Researcher: A phenylalanine in a loop stands out at this site, offering a broad aromatic face to a binder. It belongs to a DUF2855 family protein from Alteromonadaceae, and the design set against it is a 69-residue minibinder.

The target sequence is: MQKNNNLDNHTAFSIHTKKSNIAQQTLVPLPQQSLVKGEVRVRIERFGFSSNNVTYAVTGDTFGYWGFFPAWTPLGTVDENSGIVPVWGFAVVTDSEHPEVSVGQRLFGYLPMASHWIMSPQNVSAIGFSDNHVTRVANSPVYNQYMWCANDAMYDASREAWQANFRPLFLTSFVLKEHIAAQTVGLPTTILLTSASSKTAYGCAFLLKQLAHCEVVGLTSARSVDFVTDLACYDEVIEYSEVSNMRFTNPVWILDFAGNKALLQQLQEILDAKHRQTSFIGITDLQSQSNKPEGKIKGSVFFAPDHVKVLNKTWGKPNFNQKYAESWTFVAQRLAGHLMVEEHKGVANVLATYQSFLKGKVDTSQIVLCQW

The starting binder sequence is: MEELKKIIYEMFSEKRAEILIELAEKIDEEEQEEIYEILIPHKDDDEEEKALLFDFIKKIIYQLILQNN

Co-folded model of the target and the binder:
């Protein structure tokens, strides 16, 4: 049987997405380029795909996501009218002009929708490297970090789909849980999470369930209630349409992942004296703190960098990393029982995957893993 | 804006600092002061902590620019 060997067959390509119409994607050959000293070439093998990737395209100009991976033409110029959608995934080094990087090493990180890419590794260690290619020097450094799979305590070859789809969001879940744990010592508390079907919310909920003094309650839509219930990480799941019937005996800490001001106002009115505080996750509206106009919404922004700094100071980095890896393993093992992997193989199927999420495919018990 | 530029150049590489300053010039003085207040507690962050901070600050400034338009 002849396999289509386009990844190994000089059919190196990227997927250009038209910035003025993100529904338009085109397969474009990558330029033929020899590596210079310090460069490596990777073959992109597998990557996650979800509504997050469409968000990268929708906000590509406004949040700078088009700036990570230039849309190279075959002539080695940049098509300024196109961008390449970023993905989280796995690649293998196929060519190296870097003295510390060996061919065959497998890595995880932020990658383009492309078959191959050239990187300039810097600060190479047993753990990974940062890409300091001239096209990356102004990017947010967190997206320039790549981890060697072989030396990553959080890596499990059988869980690549979970890692690609979920791990990039896990830091917020972890530090949020640790913050709540520290603030509720000896204080029975109900933690009420909006958008309970979101990955950050249920990642946090799994961890919060470890706290015996916390009751963990998820709010979600009718269409997601079965999925959220099946995760078994919430003590109670309530549909948004039924919030007026909520009754709690403990003070309530709202974690808002939805960013819906009308919902938050409704919740605070229903909870009344039981409302202890609200944390806004993901920084949905800084002006709510400056008391712009009609809001009676009480709460504060959860700014993850503040909490990372506190934990690094309190625990030290080795202990932070150990607890983070343990928490990831705990959650990843439980997700494996509840989420099914949907593999989409081949260029046509990967492009169709993008279109399905662009058209509003919603979270389900299936997560997507793409390969070319 | 002078104090904001100073702290940004102290915390980030020249190329990244230039990006943040270019973005910060597109928001008003009150919003610039808010960014400054967020950065101050992080002045002594190490490189890994600064990398995370840069990402969040950039996103905040982008959000503020969108709200003004």
């Amino acid at each position: 049987m002849q396999k289509n060997n386009n990844l190994d067959n000089h059919t190196a390509f990227s997927i250009h997405t038209k910035k003025s119409n993100i529904a338009q994607q085109t397969l474009v050959p990558l330029p033929q380029q020899s590596l210079v000293k310090g460069e490596v070439r990777v073959r992109i093998e597998r990557f996650g795909f979800s509504s997050n990737n469409v968000t990268y395209a929708v906000t590509g100009d406004t949040f700078g996501y088009w700036g990570f991976f230039p849309a190279w033409t075959p002539l080695g110029t940049v098509d300024e009218n196109s961008g390449i959608v970023p993905v989280w995934g796995f690649a293998v080094v196929t060519d190296s002009e870097h003295p510390e990087v060996s061919v065959g090493q497998r890595l995880f990180g932020y990658l383009p929708m492309a078959s191959h890419w050239i990187m300039s590794p810097q600060n190479v260690s047993a753990i990974g490297f940062s890409d300091n290619h001239v096209t990356r020097v102004a990017n947010s450094p967190v997206y320039n970090q790549y981890m060697w799979c072989a030396n990553d305590a959080m890596y499990d070859a059988s869980r690549e789909a979970w890692q690609a789809n979920f791990r990039p969001l896990f830091l917020t879940s972890f530090v949020l849980k640790e913050h709540i744990a520290a603030q509720t010592v000896g204080l029975p508390t109900t933690i009420l999470l909006t958008s309970a079907s979101s990955k950050t919310a249920y990642g946090c909920a799994f961890l919060l369930k470890q706290l015996a003094h916390c009751e963990v309650v998820g709010l979600t839509s009718a269409r997601s209630v079965d999925f959220v219930t099946d995760l078994a990480c919430y003590d109670e799941v309530i549909e948004y349409s039924e919030v007026s019937n909520m009754r709690f005996t403990n003070p309530v800490w709202i974690l808002d992942f939805a960013g819906n001001k009308a919902l938050l106002q409704q919740l605070q009115e229903i909870l009344d004296a039981k409302h202890r505080q609200t944390s806004f996750i993901g920084i949905t509206d800084l002006q709510s703190q400056s008391n712009k106009p009609e809001g009676k919404i009480k709460g504060s922004v959860f700014f993850a960098p503040d909490h990372v700094k506190v934990l690094n100071k309190t625990w030290g980095k080795p202990n932070f990393n150990q607890k983070y890896a343990e928490s990831w393993t705990f959650v990843a093992q439980r997700l494996a029982g509840h989420l099914m992997v949907e593999e989409h193989k081949g260029v046509a199927n990967v492009l169709a995957t993008y279109q399905s999420f662009l058209k509003g495919k919603v979270d389900t018990s299936q997560i997507v893993l793409c390969q070319w | 804006m002078e104090e904001l530029k100073k702290i940004i150049y102290e915390m980030f590489s020249e190329k990244r600092a230039e990006i943040l300053i270019e973005l910060a010039e597109k928001i008003d003085e009150e919003e610039q002061e808010e960014i400054y207040e967020i950065l101050i507690p992080h002045k002594d962050d190490d490189e890994e902590e600064k990398a995370l901070l840069f990402d969040f600050i950039k996103k905040i400034i982008y959000q503020l620019i969108l709200q003004n338009n």

Modeller: That residue is target F303. Every effect on binding discussed here, like every structure, is computed rather than measured. Each mutant is compared with the template, meaning the best design so far.

Researcher: What happens with E34H, in the binder's third helix?

Modeller: It is predicted to be strongly deleterious. Binder E34 has no lasting contact with the target, yet with histidine there the binder can no longer be placed reliably. The contacts do not explain this result.

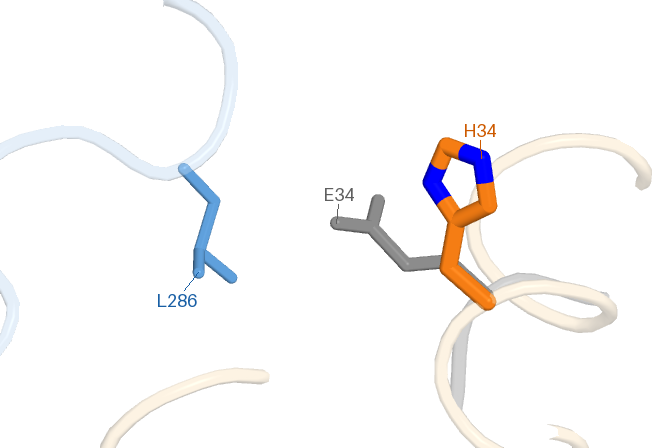
Binder change E34H near target L286, with the old side chain in gray, the new one in orange and the target in blue. Each close-up shows one of several predicted models, with close polar atoms joined by dashes; the text goes by what most predictions agree on, which may be fewer bonds.

Researcher: What about I57V with L66Y, both in the fourth helix?

Modeller: Computed binding goes down sharply. In the template, binder I57 only grazes target F303, while binder L66 rests against target T62 and F63. The mutant has no dependable bound arrangement. Tyrosine may be too bulky for the leucine's place, but the shortened side chain at 57 could also contribute.

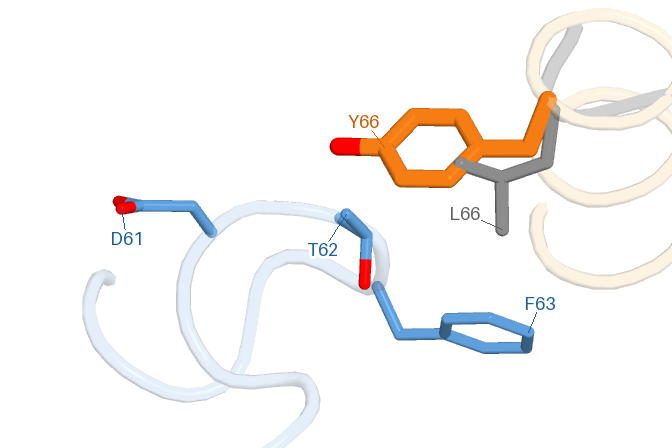
Binder change L66Y with target D61, T62 and F63.

Researcher: How does R16S in the second helix fare together with L52E in the fourth?

Modeller: The pair is predicted to be highly deleterious, and no clear complex emerges. Binder R16 normally hydrogen bonds to the backbone of target V137 and N139, and binder L52 nestles among target L171, P305 and V308. Burying a carboxylate in that nonpolar patch is probably costly, although its effect cannot be separated from the loss of the arginine.

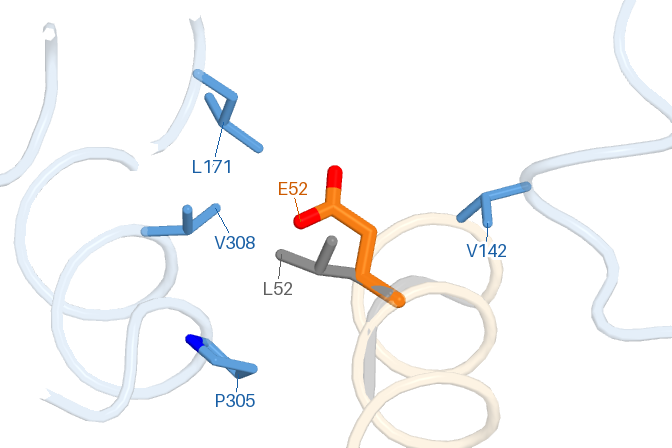
Binder change L52E with target V142, L171, P305 and V308.

Researcher: And K15R in the second helix, combined with E34W?

Modeller: Predicted binding goes down a long way. Binder K15 lies against target V137 in the template, and binder E34 has no steady partner. Arginine keeps the positive charge, whereas tryptophan replaces an acid with a large ring. The mutant's position on the target is uncertain, and neither change can be singled out.

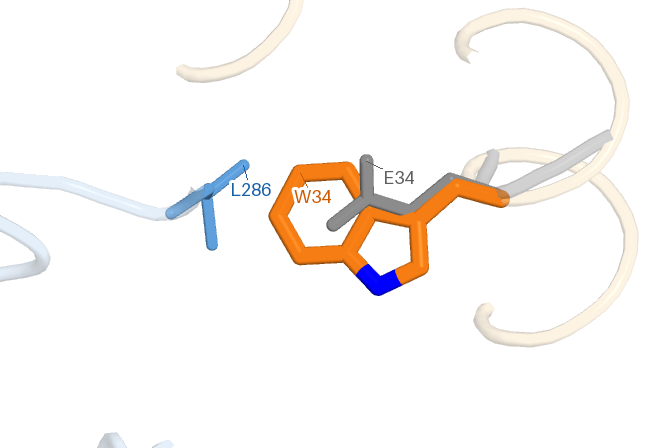
Binder change E34W with target L286.

Researcher: Suppose the changes are D44N, in the loop before the fourth helix, and D55S, within that helix.

Modeller: Together they are predicted to be very deleterious, leaving the binding mode unresolved. In the template, binder D44 forms a salt bridge with target K309, while binder D55 hydrogen bonds to target S140 and sits against V142 and Y143. Asparagine lacks the charge for a salt bridge, and serine has less reach than aspartate, so either could be responsible.

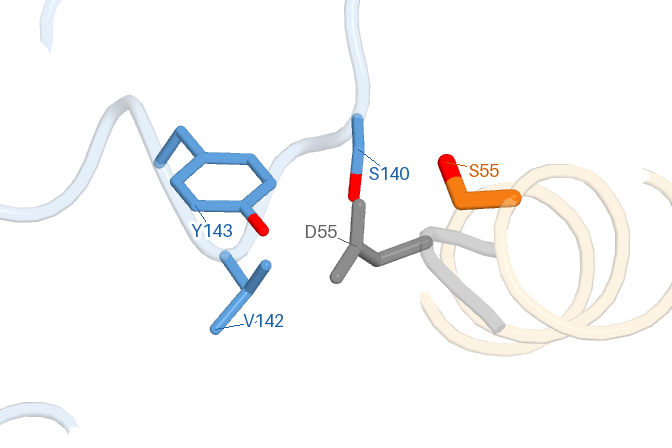
Binder change D55S with target S140, V142 and Y143.

Researcher: What does K59L do in the fourth helix?

Modeller: Computed binding goes down steeply. Binder K59 hydrogen bonds to target Y143, which a leucine side chain cannot do, and the mutant finds no convincing seat on the target. Since this is a lone change, it suggests that the polar tip of the lysine matters beside the tyrosine.

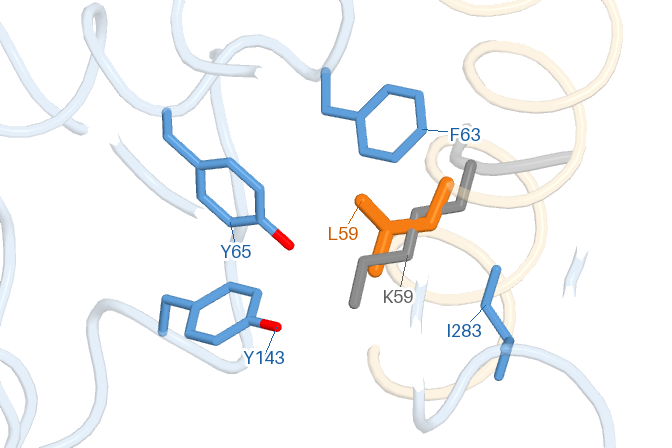
Binder change K59L with target F63, Y65, Y143 and I283.

Researcher: How about E48D with L52K, in the same helix?

Modeller: A large deleterious effect is predicted, with no trustworthy complex to inspect. Binder E48 pairs with target K317 in the template, and aspartate keeps that charge on a shorter arm. Lysine at 52 brings a charge to the nonpolar patch around target L171 and V308. Both charged replacements of L52 fit a need for a hydrophobic residue there, though each comes with another change.

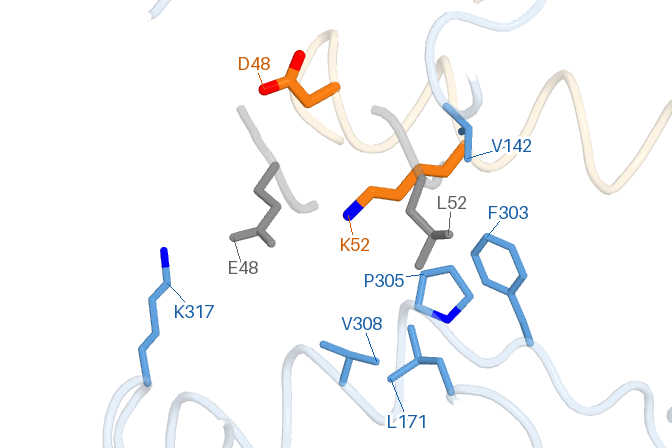
Binder changes L52K and E48D with target L171, P305, V308 and K317.

Researcher: What comes of D45E in the loop plus L64K in the fourth helix?

Modeller: Modelled binding goes down markedly. Binder E45 keeps the aspartate's salt bridge to target K309, but position 64, previously without a stable contact, now puts a positive charge near target K261. The binder also shifts. Its H42 and E49 come against target F303, its E49 approaches the like-charged target D306, and its K15 and R16 lose contacts around target V137 and A138. Charge repulsion is a plausible cause, but neither change is isolated.

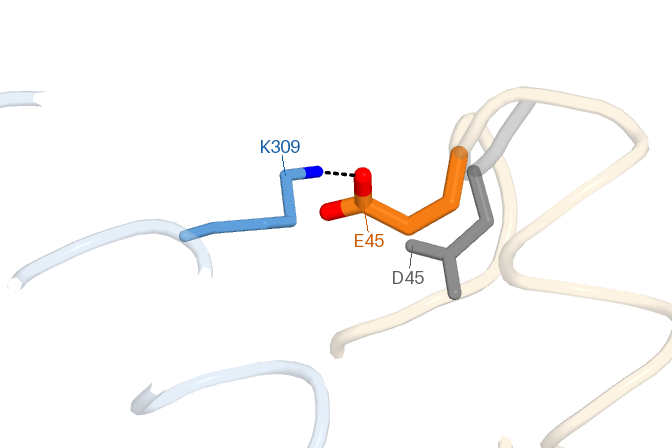
Binder change D45E with target K309.

Researcher: And D46Y in the loop, with F54W in the fourth helix?

Modeller: This mutant is predicted to be severely deleterious, and its placement is unclear. Binder D46 forms a salt bridge with target K317 in the template, and binder F54 lies over target S140 and P141. Tyrosine gives up the charge, and tryptophan may be too large for that surface. Either or both could matter.

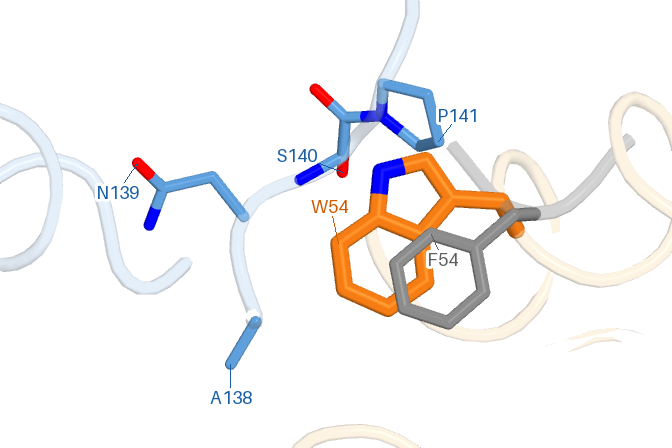
Binder change F54W with target A138, N139, S140 and P141.

Researcher: What is the effect of D44E in the loop?

Modeller: Computed binding goes down heavily, so the starting design is still the template. Glutamate could in principle preserve the salt bridge from binder D44 to target K309, but no well-defined complex is predicted. Perhaps the loop depends on the shorter aspartate for its shape, since keeping the charge is not enough.

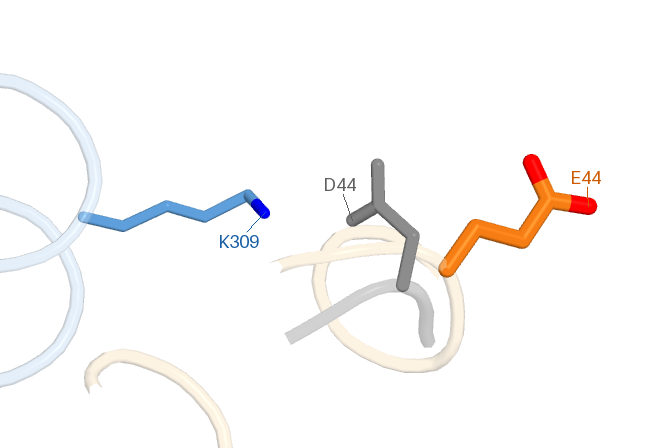
Binder change D44E with target K309.

Researcher: What about R16L in the second helix with I38M in the third?

Modeller: The pair is predicted to be beneficial, and this mutant becomes the template. Binder L16 gives up the arginine's hydrogen bonds to the target backbone and its contact with A138, but stays against target P141. Binder M38 touches target F303, as the isoleucine does.

Elsewhere, binder L53 gains contact with target P305, binder I57 with target F303, and binder Q63 with target I283. Binder H42 loses its close packing with target D306, and binder I60 parts from target L286. A better nonpolar fit may outweigh the lost hydrogen bonds, though the credit cannot be assigned to one change.

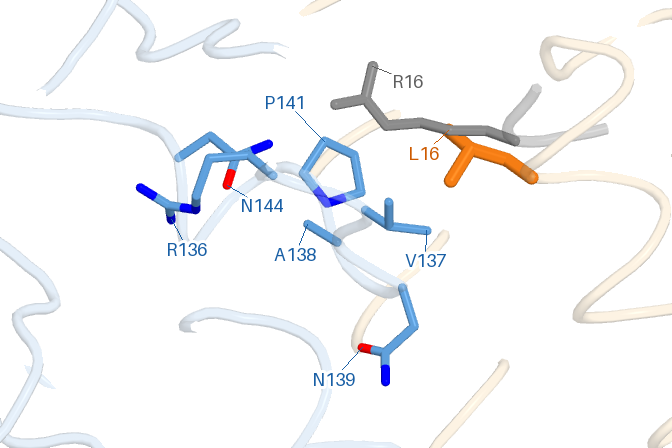
Binder change R16L with target V137, A138, N139 and P141.

Researcher: On that template, how do K15Y and M38F fare?

Modeller: Predicted binding goes down greatly. Binder K15 only brushes target V137 in this template, while binder M38 leans on target F303. With both replaced by aromatic residues, the binder has no reliable position. A rigid ring may fit beside F303 less well than methionine or isoleucine, but the tyrosine could equally be the cause.

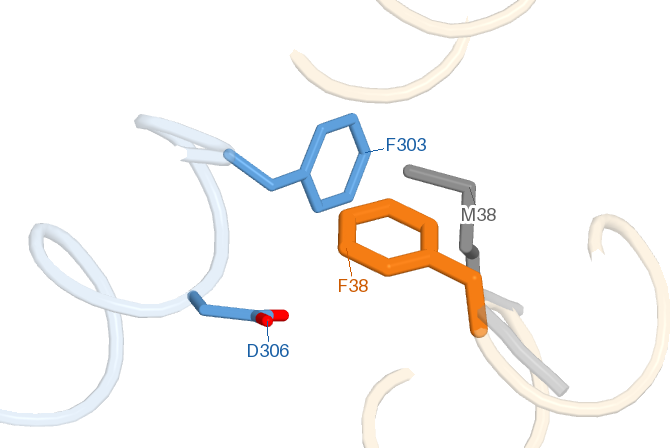
Binder change M38F with target F303 and D306.

Researcher: What does Y62I do in the fourth helix?

Modeller: Computed binding goes up, and Y62I joins R16L and I38M in the template. Binder I62 meets target T62 and F63, just as the tyrosine does, and binder A51 gains a contact with target V142. This patch apparently needs neither the ring nor the hydroxyl, and a smaller hydrophobic side chain may let the helix settle more snugly.

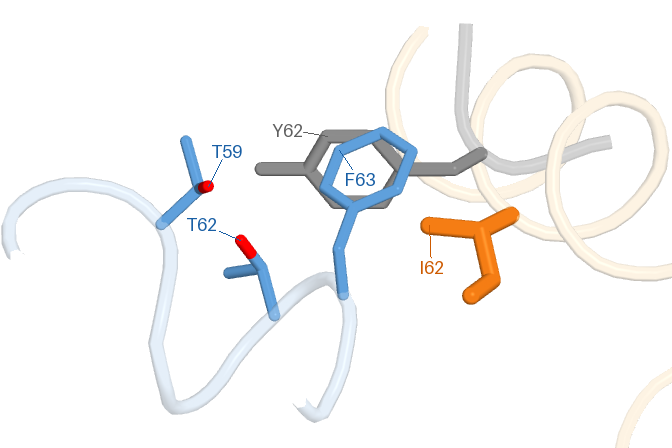
Binder change Y62I with target T59, T62 and F63.

Researcher: And E48R, near the start of that helix?

Modeller: It is predicted to be strongly deleterious. Binder E48 forms a salt bridge with target K317, and arginine would face that lysine with another positive charge. The mutant yields no credible bound structure, so repulsion is an inference, but a natural one.

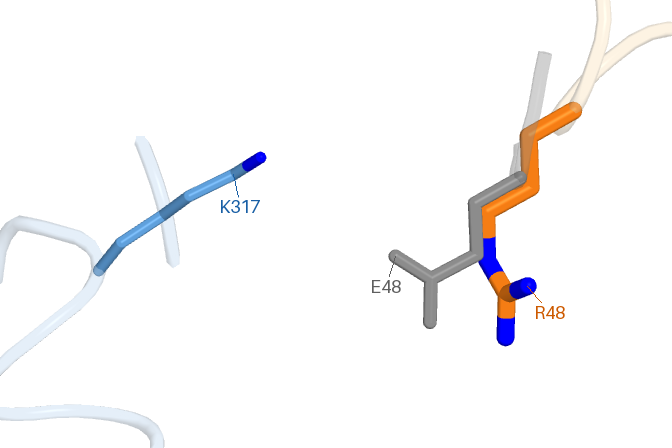
Binder change E48R with target K317.

Researcher: What happens with Q67E, at the far end of the helix?

Modeller: The change is predicted to be neutral, and the template keeps its glutamine. Binder Q67 has no persistent contact in the current template, whereas the glutamate lies against target S290. That added contact at the edge of the interface seems to contribute little.

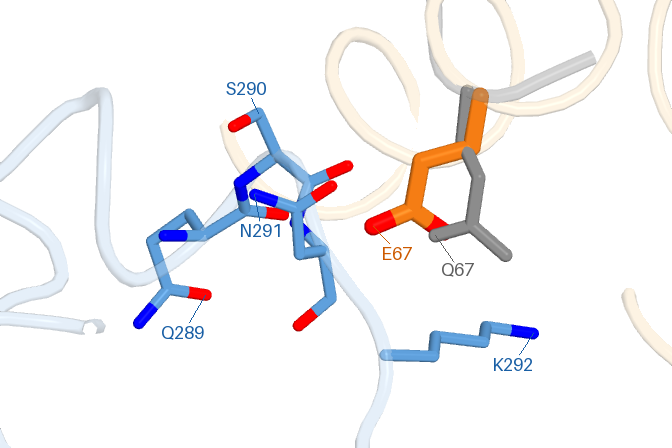
Binder change Q67E with target Q289, S290, N291 and K292.

Researcher: How does H42Q in the loop fare with L66Y?

Modeller: Computed binding goes down by a wide margin, and the bound arrangement becomes uncertain. In the template, binder H42 sits against target P305 and K309 and hydrogen bonds to D306, while binder L66 touches target F63. Glutamine can hydrogen bond but lacks the flat ring. Both mutants containing L66Y do badly, which casts suspicion on it without isolating it.

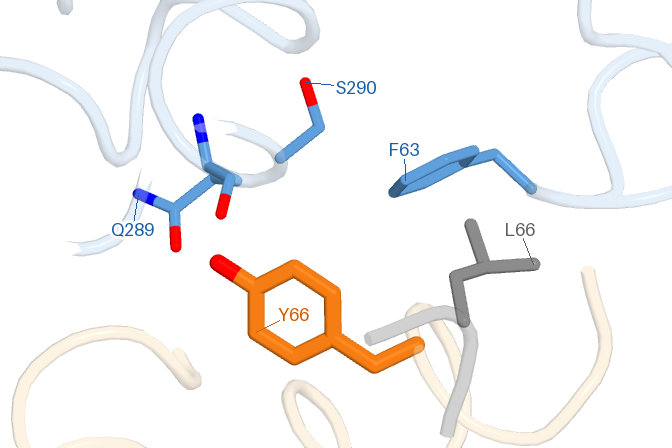
Binder change L66Y with target F63, Q289 and S290.

Researcher: Which design is best overall?

Modeller: The one carrying R16L, I38M and Y62I. Its predicted binding is far better than that of the starting design, and its interface is modelled with confidence.

Its sequence is: MEELKKIIYEMFSEKLAEILIELAEKIDEEEQEEIYEMLIPHKDDDEEEKALLFDFIKKIIIQLILQNN

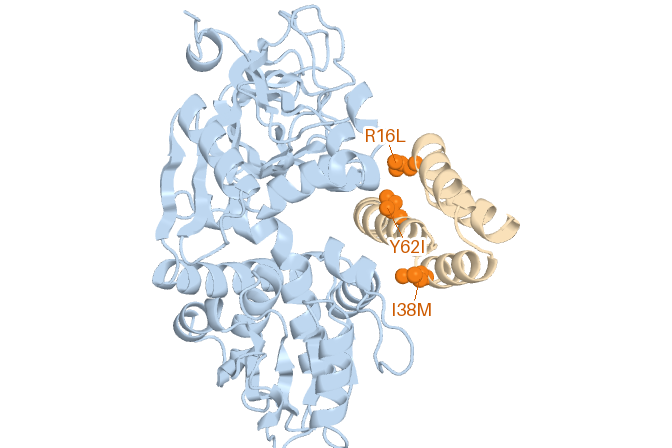
The whole final complex, with the target in pale blue, the binder in pale orange and the side chains from R16L, I38M and Y62I as orange spheres.

Researcher: What does this target want from a binder?

Modeller: The predictions favor a hydrophobic face built mainly on the fourth helix. Binder L53, F56, I57 and I60, joined by M38, gather around target F303, and binder L52 covers target L171, P305 and V308. Binder L16, A51 and F54 meet target P141, while binder I62 and L66 meet target F63. Isoleucine is preferred to tyrosine at 62, and L16 and M38 are favored as a pair.

Around that face, they favor well-matched polar side chains: binder D55 and K59 hydrogen bonding to target Y143, binder H42 to target D306, and acids at binder 45, 46 and 48 facing target K309 and K317. Lone changes support keeping binder E34, D44, E48 and K59, whereas the case for the other polar residues rests on contacts and paired changes.

The predictions argue against a positive charge at binder 48 or the loss of the polar tip at 59. More tentatively, they disfavor a charge at 52, lysine at 64, and bulkier aromatic residues at 38, 54 and 66. Even a conservative change deserves caution in the acidic loop, where they favor aspartate over glutamate at 44.